The starting design is a 120-residue nanobody (VHH) modelled against a TonB C-terminal domain-containing protein from Marinobacter similis. Structures and outcomes here are all computed, with effects on binding judged from predicted complexes rather than measured.

Target sequence: MASKAQQQSTGRASQERAGGTRGDAKSYFAKLMAWLHQHKDYPPELKKEKVQGVVVIKFSINQRGEVISASIKTGSGHASLDQAALDMLERANPVPPIPEAMARERLTLAIPVEYSLITR

Starting nanobody: QVQLVESGGGLVQAGGSLRLSCAASGSITILLSMGWYRQAPGKQREVVATSYRRFGPYYADSVKGRFTISRDNDKNTVDLQMNNLKPEDTADYYCRALYRIAPGESEDYWGQGTQVTVSS

Backbone model:
Amino acid sequence: MASKAQQQSTGRASQERAGGTRGDAKSYFAKLMAWLHQHKDYPPELKKEKVQGVVVIKFSINQRGEVISASIKTGSGHASLDQAALDMLERANPVPPIPEAMARERLTLAIPVEYSLITR
Amino acid sequence: QVQLVESGGGLVQAGGSLRLSCAASGSITILLSMGWYRQAPGKQREVVATSYRRFGPYYADSVKGRFTISRDNDKNTVDLQMNNLKPEDTADYYCRALYRIAPGESEDYWGQGTQVTVSS
């Protein structure tokens, strides 16, 4: 019951399409999410105007973690937030490489990027 | 330091076309993206279009199908072809460039702007 709030993320659906063992995919996804979080910036102008939302980005990476394609799957309703999510992906590129144990040359992921004024 | 120089603005009648150009100069690092923002009097600056190194461009909904962004990586230039202009496109248009300054770190730079006025 206490963990349901932490499970509201939509990122888990994309993991089911990764190759390899589930444990390896789960560990890689956690590492990727932490890496992307390190590169998320809330644009000061949008923060001042209290613009909030969730952007779902869809992107593909190669085995070396290089982003080879990206798009907005679901926009936030605010073009500037959508842009900020793509800027985050550009800063984070390359992401951690796909582990050899997953036996995949590519992964395509759909990741929610939340811009919220609530702390943490 | 990076310097951005915009050109191509001016006065045009509704339904007309303009082409904006922006050139980035300076001795630095990897240019991640280049794009255009606009600001009308009394409004917040908003993204218009952004061209990325490795994936397709982003367009604000208000300009899709009318504006086309193109980038020349050899010359570090970005152009915005604006067709079927409307009075609501009247604004100062600013070039923005996002540079990687270190692994995982980026910095954006802005031009001085070029005025676009669309008369009815």

Numbering is sequential along each chain and follows no antibody scheme. The nanobody lies along a target helix that presents Gln83, Leu86, Asp87, Glu90 and Arg91. From CDR2, Thr50 and Tyr52 hydrogen-bond to Gln83, while Phe55 and Tyr58 reach from the helix to the neighbouring strand. Leu32 of CDR1 rests against Glu90. In CDR3, Arg96 forms a salt bridge with Asp87, Leu98 touches the same residue, and Arg100 bonds to the backbone of the target's Asn93. The framework joins in, with a salt bridge from its Arg45 to the target's Glu45.

Each step makes one swap in the working design, meaning the best nanobody up to that point.

## Step 1: Tyr52 to Val

According to the prediction, the Tyr52 to Val variant binds worse than the starting design, and the swap is dropped. This CDR2 tyrosine hydrogen-bonds to the target's Gln83 and lies against Leu86 and Glu90. The valine variant cannot be placed reliably, so its contacts are unknown. A short side chain with neither ring nor hydroxyl probably cannot do the same job.

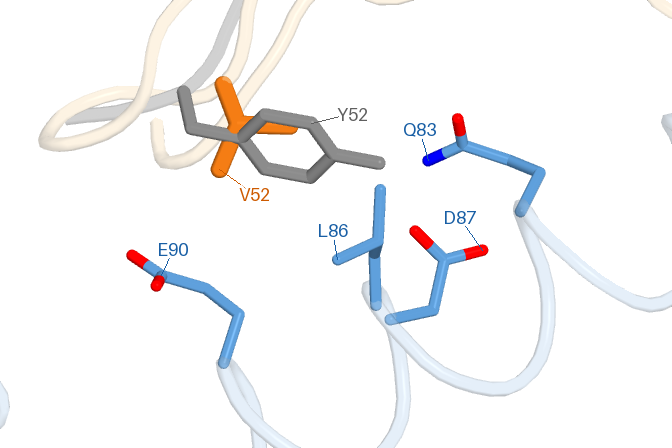
Tyr52 to Val, with the old side chain in gray, the new one in orange and the target's Gln83, Leu86, Asp87 and Glu90 in blue. In every panel, a dashed line is a polar contact in that particular model; only those that persist from model to model count as bonds in the text.

## Step 2: Leu98 to Met

The model suggests that swapping Leu98 to Met enhances recognition of the target. In CDR3, leucine touches the target's Asp87, whereas methionine reaches both Asp87 and Glu90. The binder's Tyr52 also gains contact with Asp87 and hydrogen bonds to that residue and the Gln83 backbone. The longer, flexible side chain seems to settle the nanobody more closely on the helix. Met98 joins the working design.

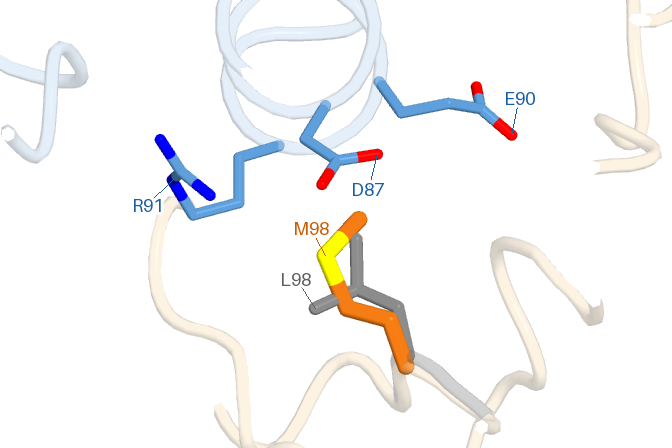
Leu98 to Met beside the target's Asp87, Glu90 and Arg91.

## Step 3: Ser33 to Asp

Versus the working design, Ser33 to Asp is predicted to bind far worse. The CDR1 serine only grazes the target's Asp87. Aspartate puts a negative charge close to both Asp87 and Glu90, and the binder's Tyr52 loses the contacts it has just gained. A larger side chain may disturb the fit here, with charge repulsion probably adding to the cost. Ser33 stays.

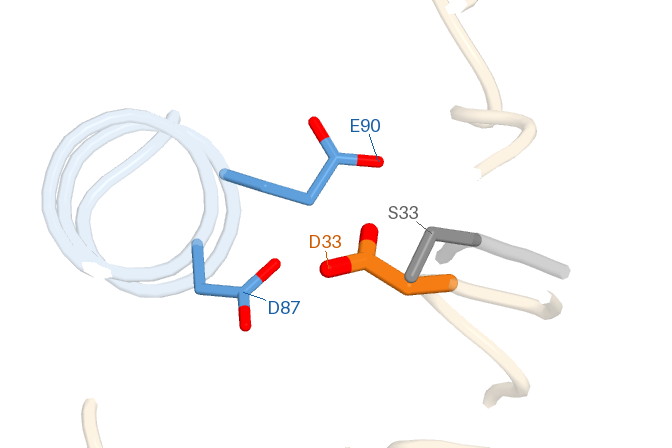
Ser33 to Asp with the target's Asp87 and Glu90.

## Step 4: Arg53 to Trp

Modelling suggests that the binder retains about the same affinity when Arg53 changes to Trp. This CDR2 arginine bonds to the target's Glu90 through its backbone, and tryptophan only brushes that residue. The binder's Tyr52 and Phe55 shed some helix contacts, with no clear net effect. The arginine side chain appears to contribute little, but without a gain the swap is not kept.

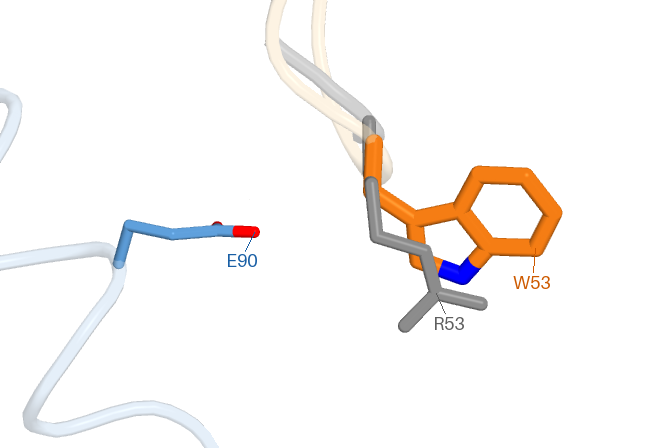
Arg53 to Trp near the target's Glu90.

## Step 5: Phe55 to Arg

Against the target, the Phe55 to Arg form is expected to perform far worse than the working design. The CDR2 ring sits between the target's strand, at Ser69 and Ala70, and its helix, at Leu86 and Glu90. The prediction finds no dependable placement for the arginine variant. A charged, flexible chain is probably a poor filler for this largely nonpolar space, and Phe55 remains.

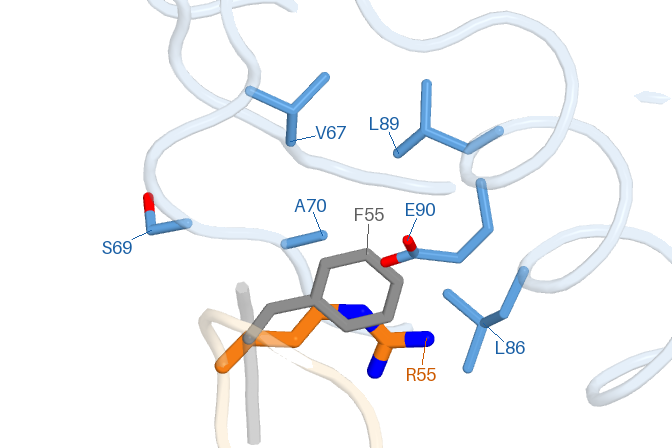
Phe55 to Arg among the target's Val67, Ser69, Ala70, Leu86, Leu89 and Glu90.

## Step 6: Tyr58 to Phe

The prediction has the Tyr58 to Phe variant binding better than the working design. At this point the CDR2 tyrosine touches the target's Ile72, Asp82, Gln83 and Leu86, and its initial hydrogen bond to the Ala79 backbone is no longer seen. Phenylalanine keeps those contacts and adds Ala79. Removing the hydroxyl plausibly lets the ring sit more snugly without burying an unpaired polar group. Phe58 is carried forward.

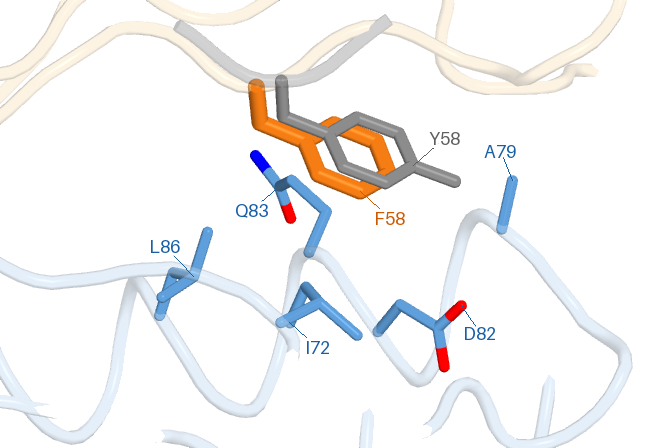
Tyr58 to Phe with the target's Ile72, Ala79, Asp82, Gln83 and Leu86.

## Step 7: Ser33 to Gln

In the model, Ser33 to Gln greatly hinders recognition of the target, so serine stays. Glutamine makes a hydrogen bond to the target's Asp87, which serine hardly reaches, but the binder's Met98 loses its contact with that residue. Since neutral glutamine fares badly just as aspartate does, charge cannot be the whole explanation. The likelier common cause is a lack of room, which a new hydrogen bond does not offset.

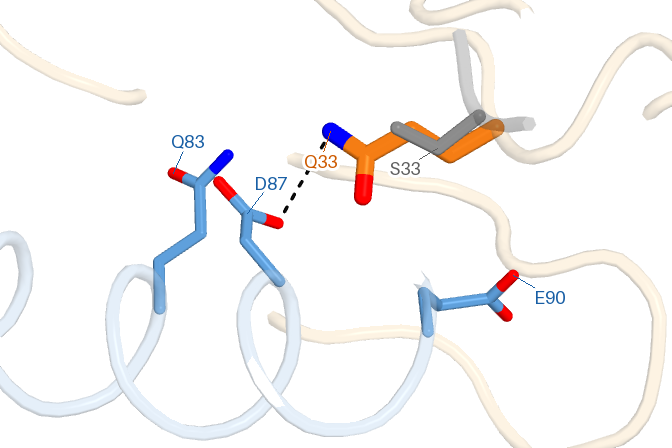
Ser33 to Gln beside the target's Gln83, Asp87 and Glu90.

## Step 8: Arg53 to Thr

Compared with the working design, Arg53 to Thr is predicted to bind about equally well, and it is not adopted. The backbone bond to the target's Glu90 gives way to a glancing contact, while the binder's neighbouring Arg54 comes to rest against Glu90. With arginine, tryptophan and threonine all faring alike, side-chain identity seems to matter little here.

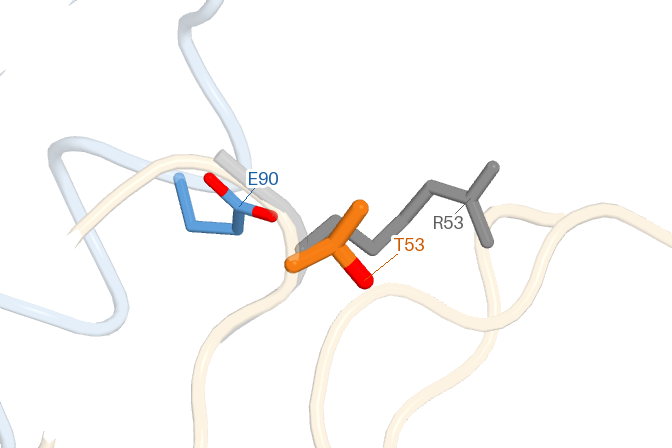
Arg53 to Thr next to the target's Glu90.

## Step 9: Thr50 to Ile

The binder loses predicted affinity when Thr50 becomes Ile. The CDR2 threonine hydrogen-bonds to the target's Gln83. Isoleucine, which is also branched, still touches Gln83 but has no hydroxyl to offer its amide. Nonpolar contact is apparently no substitute for that bond, and Thr50 is retained.

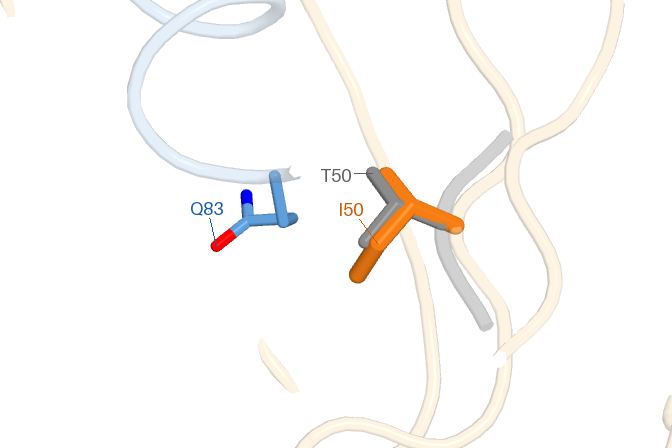
Thr50 to Ile with the target's Gln83.

## Step 10: Phe58 to Ile

The Phe58 to Ile form performs worse than the working design in the prediction. Isoleucine keeps the target's Asp82, Gln83 and Leu86 but no longer reaches Ile72 or Ala79. Elsewhere in the binder, Val47 lets go of Gln83 and Met98 of Glu90, although Phe55 picks up Leu89. Being hydrophobic is seemingly not enough, as it takes a ring's reach to span helix and strand. Phe58 stays.

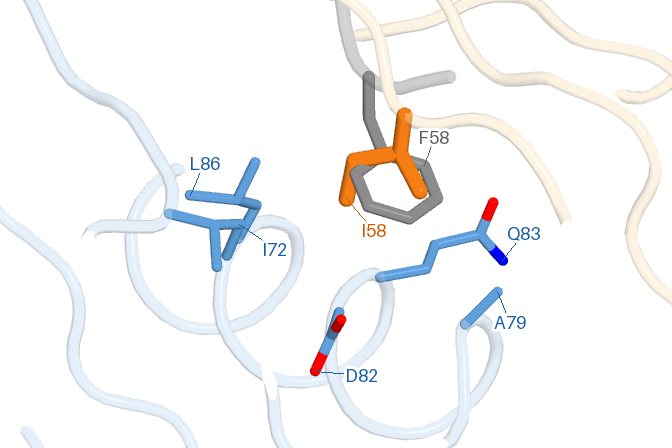
Phe58 to Ile among the target's Ile72, Ala79, Asp82, Gln83 and Leu86.

## Step 11: Arg100 to Tyr

By the prediction, the Arg100 to Tyr variant binds less well than the working design and is set aside. The CDR3 arginine hydrogen-bonds to the backbone of the target's Asn93, in the loop after the helix. Tyrosine finds no lasting contact with the target. Arginine's length and flexibility probably deliver a hydrogen-bond donor where a rigid ring cannot.

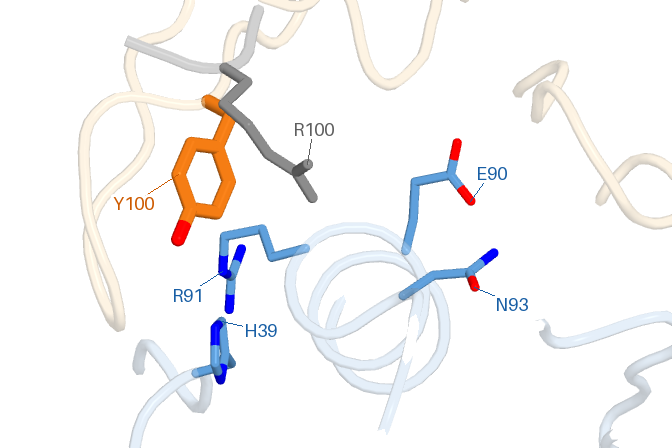
Arg100 to Tyr near the target's His39, Glu90, Arg91 and Asn93.

## Step 12: Arg54 to Ser

The model suggests that Arg54 to Ser greatly enhances recognition of the target. This CDR2 arginine merely skims the target's Val67, Ile68 and Asn93. Serine hydrogen-bonds to Glu90 and Asn93, its backbone also bonds to Glu90, and the binder's Phe55 gains contact with Leu89. A short polar side chain appears to let the loop tuck in at the end of the helix. Ser54 enters the working design.

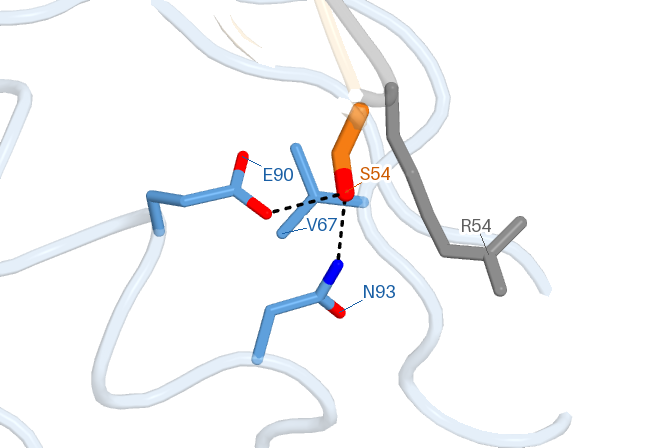
Arg54 to Ser with the target's Val67, Glu90 and Asn93.

## Step 13: Gly104 to Ser

Relative to the working design, Gly104 to Ser has about the same predicted binding. The CDR3 glycine lies just within reach of the target's His39 and Arg91, and serine makes no consistent contact. The binder's Leu32 and Met98 both pick up Arg91, without evident benefit. The position looks peripheral, and glycine is kept.

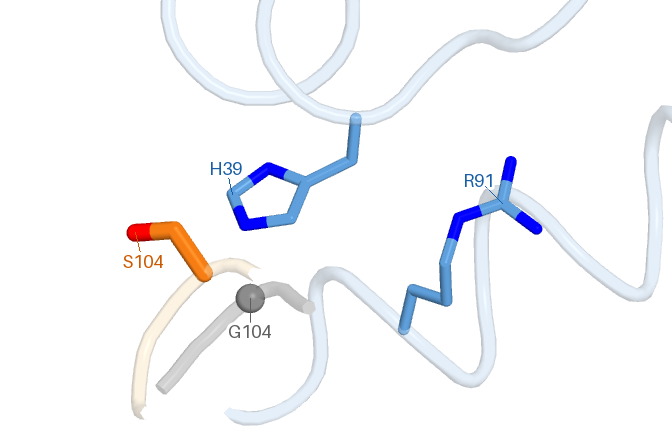
Gly104 to Ser near the target's His39 and Arg91.

## Step 14: Tyr52 to Asp

Modelling points to a large loss of affinity when Tyr52 changes to Asp, and the swap is discarded. Tyrosine now covers the target's Leu86, Asp87 and Glu90 and hydrogen-bonds to Asp87 and the Gln83 backbone. Aspartate gives this up and places a like charge beside Asp87, while the binder's framework Tyr37 loses a hydrogen bond to Gln83. Both valine and aspartate lack the ring, and repulsion may explain why aspartate costs more.

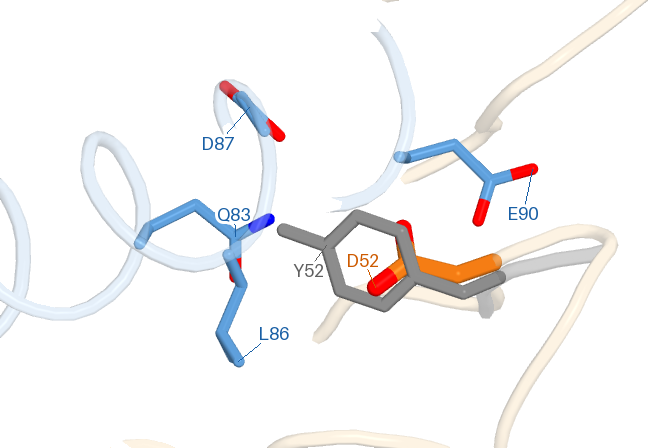
Tyr52 to Asp beside the target's Gln83, Leu86, Asp87 and Glu90.

## Step 15: Leu32 to Thr

The Leu32 to Thr form is predicted to perform worse against the target than the working design. Either CDR1 side chain rests against the target's Glu90, and the variant even gains a backbone bond from the binder's Arg53 to Glu90 and a contact from Met98 to Arg91. The contacts do not explain the loss, though leucine's larger nonpolar surface may matter. Leu32 remains.

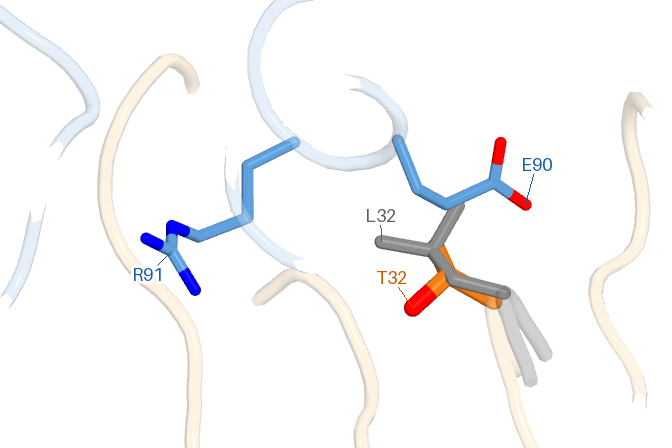
Leu32 to Thr with the target's Glu90 and Arg91.

## Step 16: Ser54 to Asp

According to the prediction, the Ser54 to Asp variant binds much like the working design, so serine is kept. Aspartate preserves the backbone bond to the target's Glu90 and the hydrogen bond to Asn93. Its side chain lies against Glu90, like charge to like charge, in place of serine's hydrogen bond, and the binder's Arg53 gains a backbone bond to Glu90. Being short and polar seems to count for more here than being neutral.

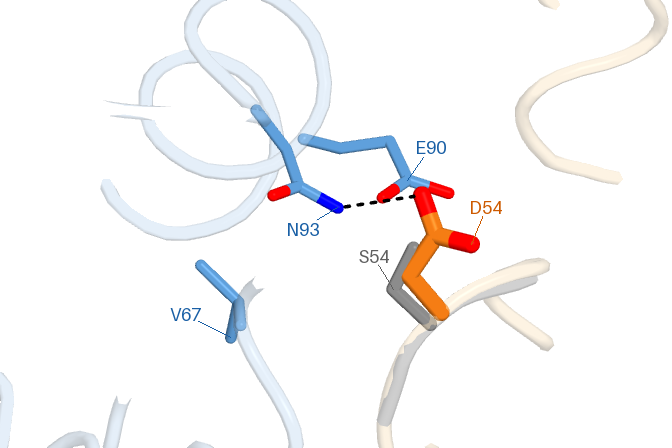
Ser54 to Asp beside the target's Val67, Glu90 and Asn93.

## Step 17: Phe55 to Thr

The model indicates that Phe55 to Thr weakens recognition of the target, and phenylalanine stays. Threonine holds on to the target's Ser69 and Ala70 but loses Val67 and the helix residues Leu86, Leu89 and Glu90. Taken with the arginine result, this suggests that the site needs a side chain that is both large and nonpolar.

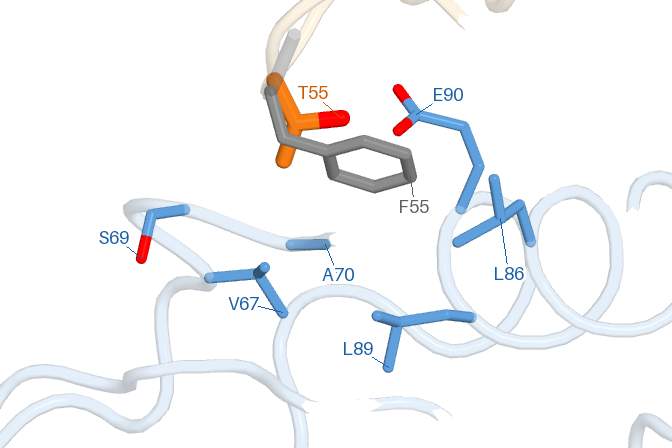
Phe55 to Thr among the target's Val67, Ser69, Ala70, Leu86, Leu89 and Glu90.

## Step 18: Gly104 to Tyr

Versus the working design, Gly104 to Tyr is expected to bind about equally well, and it is not carried forward. Where glycine scarcely meets the target, tyrosine lies against Trp35, His39, Ala92, Asn93 and Pro94 and hydrogen-bonds to the Pro94 backbone. The contacts leave the lack of gain unexplained. As with serine, changing this edge of the interface makes little difference.

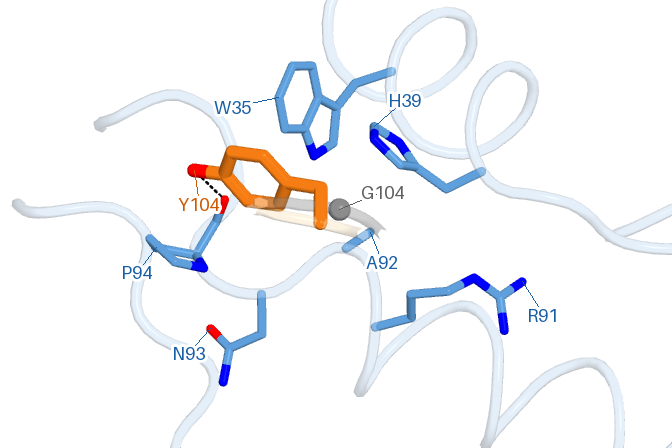
Gly104 to Tyr with the target's Trp35, His39, Arg91, Ala92, Asn93 and Pro94.

## The final design and what the target wants

The best design overall combines Leu98 to Met, Tyr58 to Phe and Arg54 to Ser. It is predicted to bind far better than the starting nanobody, and its interface is modelled with confidence.

Final nanobody: QVQLVESGGGLVQAGGSLRLSCAASGSITILLSMGWYRQAPGKQREVVATSYRSFGPFYADSVKGRFTISRDNDKNTVDLQMNNLKPEDTADYYCRAMYRIAPGESEDYWGQGTQVTVSS

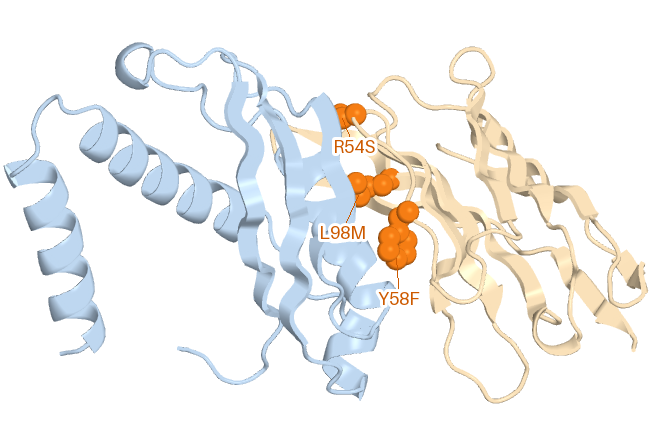
The whole final complex, with the target in pale blue, the binder in pale orange and the side chains that differ from the start as orange spheres.

The predictions favor a binder whose CDR2 covers the target's helix from Ala79 to Glu90 and the strand beside it. Aromatic rings carry this interface: phenylalanines at binder positions 55 and 58 span helix and strand around the target's Leu86, and tyrosine at 52 lies along the helix and bonds to Gln83 and Asp87.

Around those rings, the predictions favor threonine at binder position 50 for the target's Gln83, a short polar residue at 54 for Glu90 and Asn93, and arginine at 100 for the backbone of those same residues. Methionine at 98 and leucine at 32 supply nonpolar contact along the helix. The salt bridges from the binder's Arg45 and Arg96 are present in both the starting and final models, but their worth is untested. Binder positions 53 and 104 accept very different side chains with no predicted gain.

The changes the predictions disfavor are replacing any of the three rings with a smaller or charged residue, enlarging Ser33, removing the hydrogen-bonding groups at 50 or 100, and putting an acid close to the target's Asp87.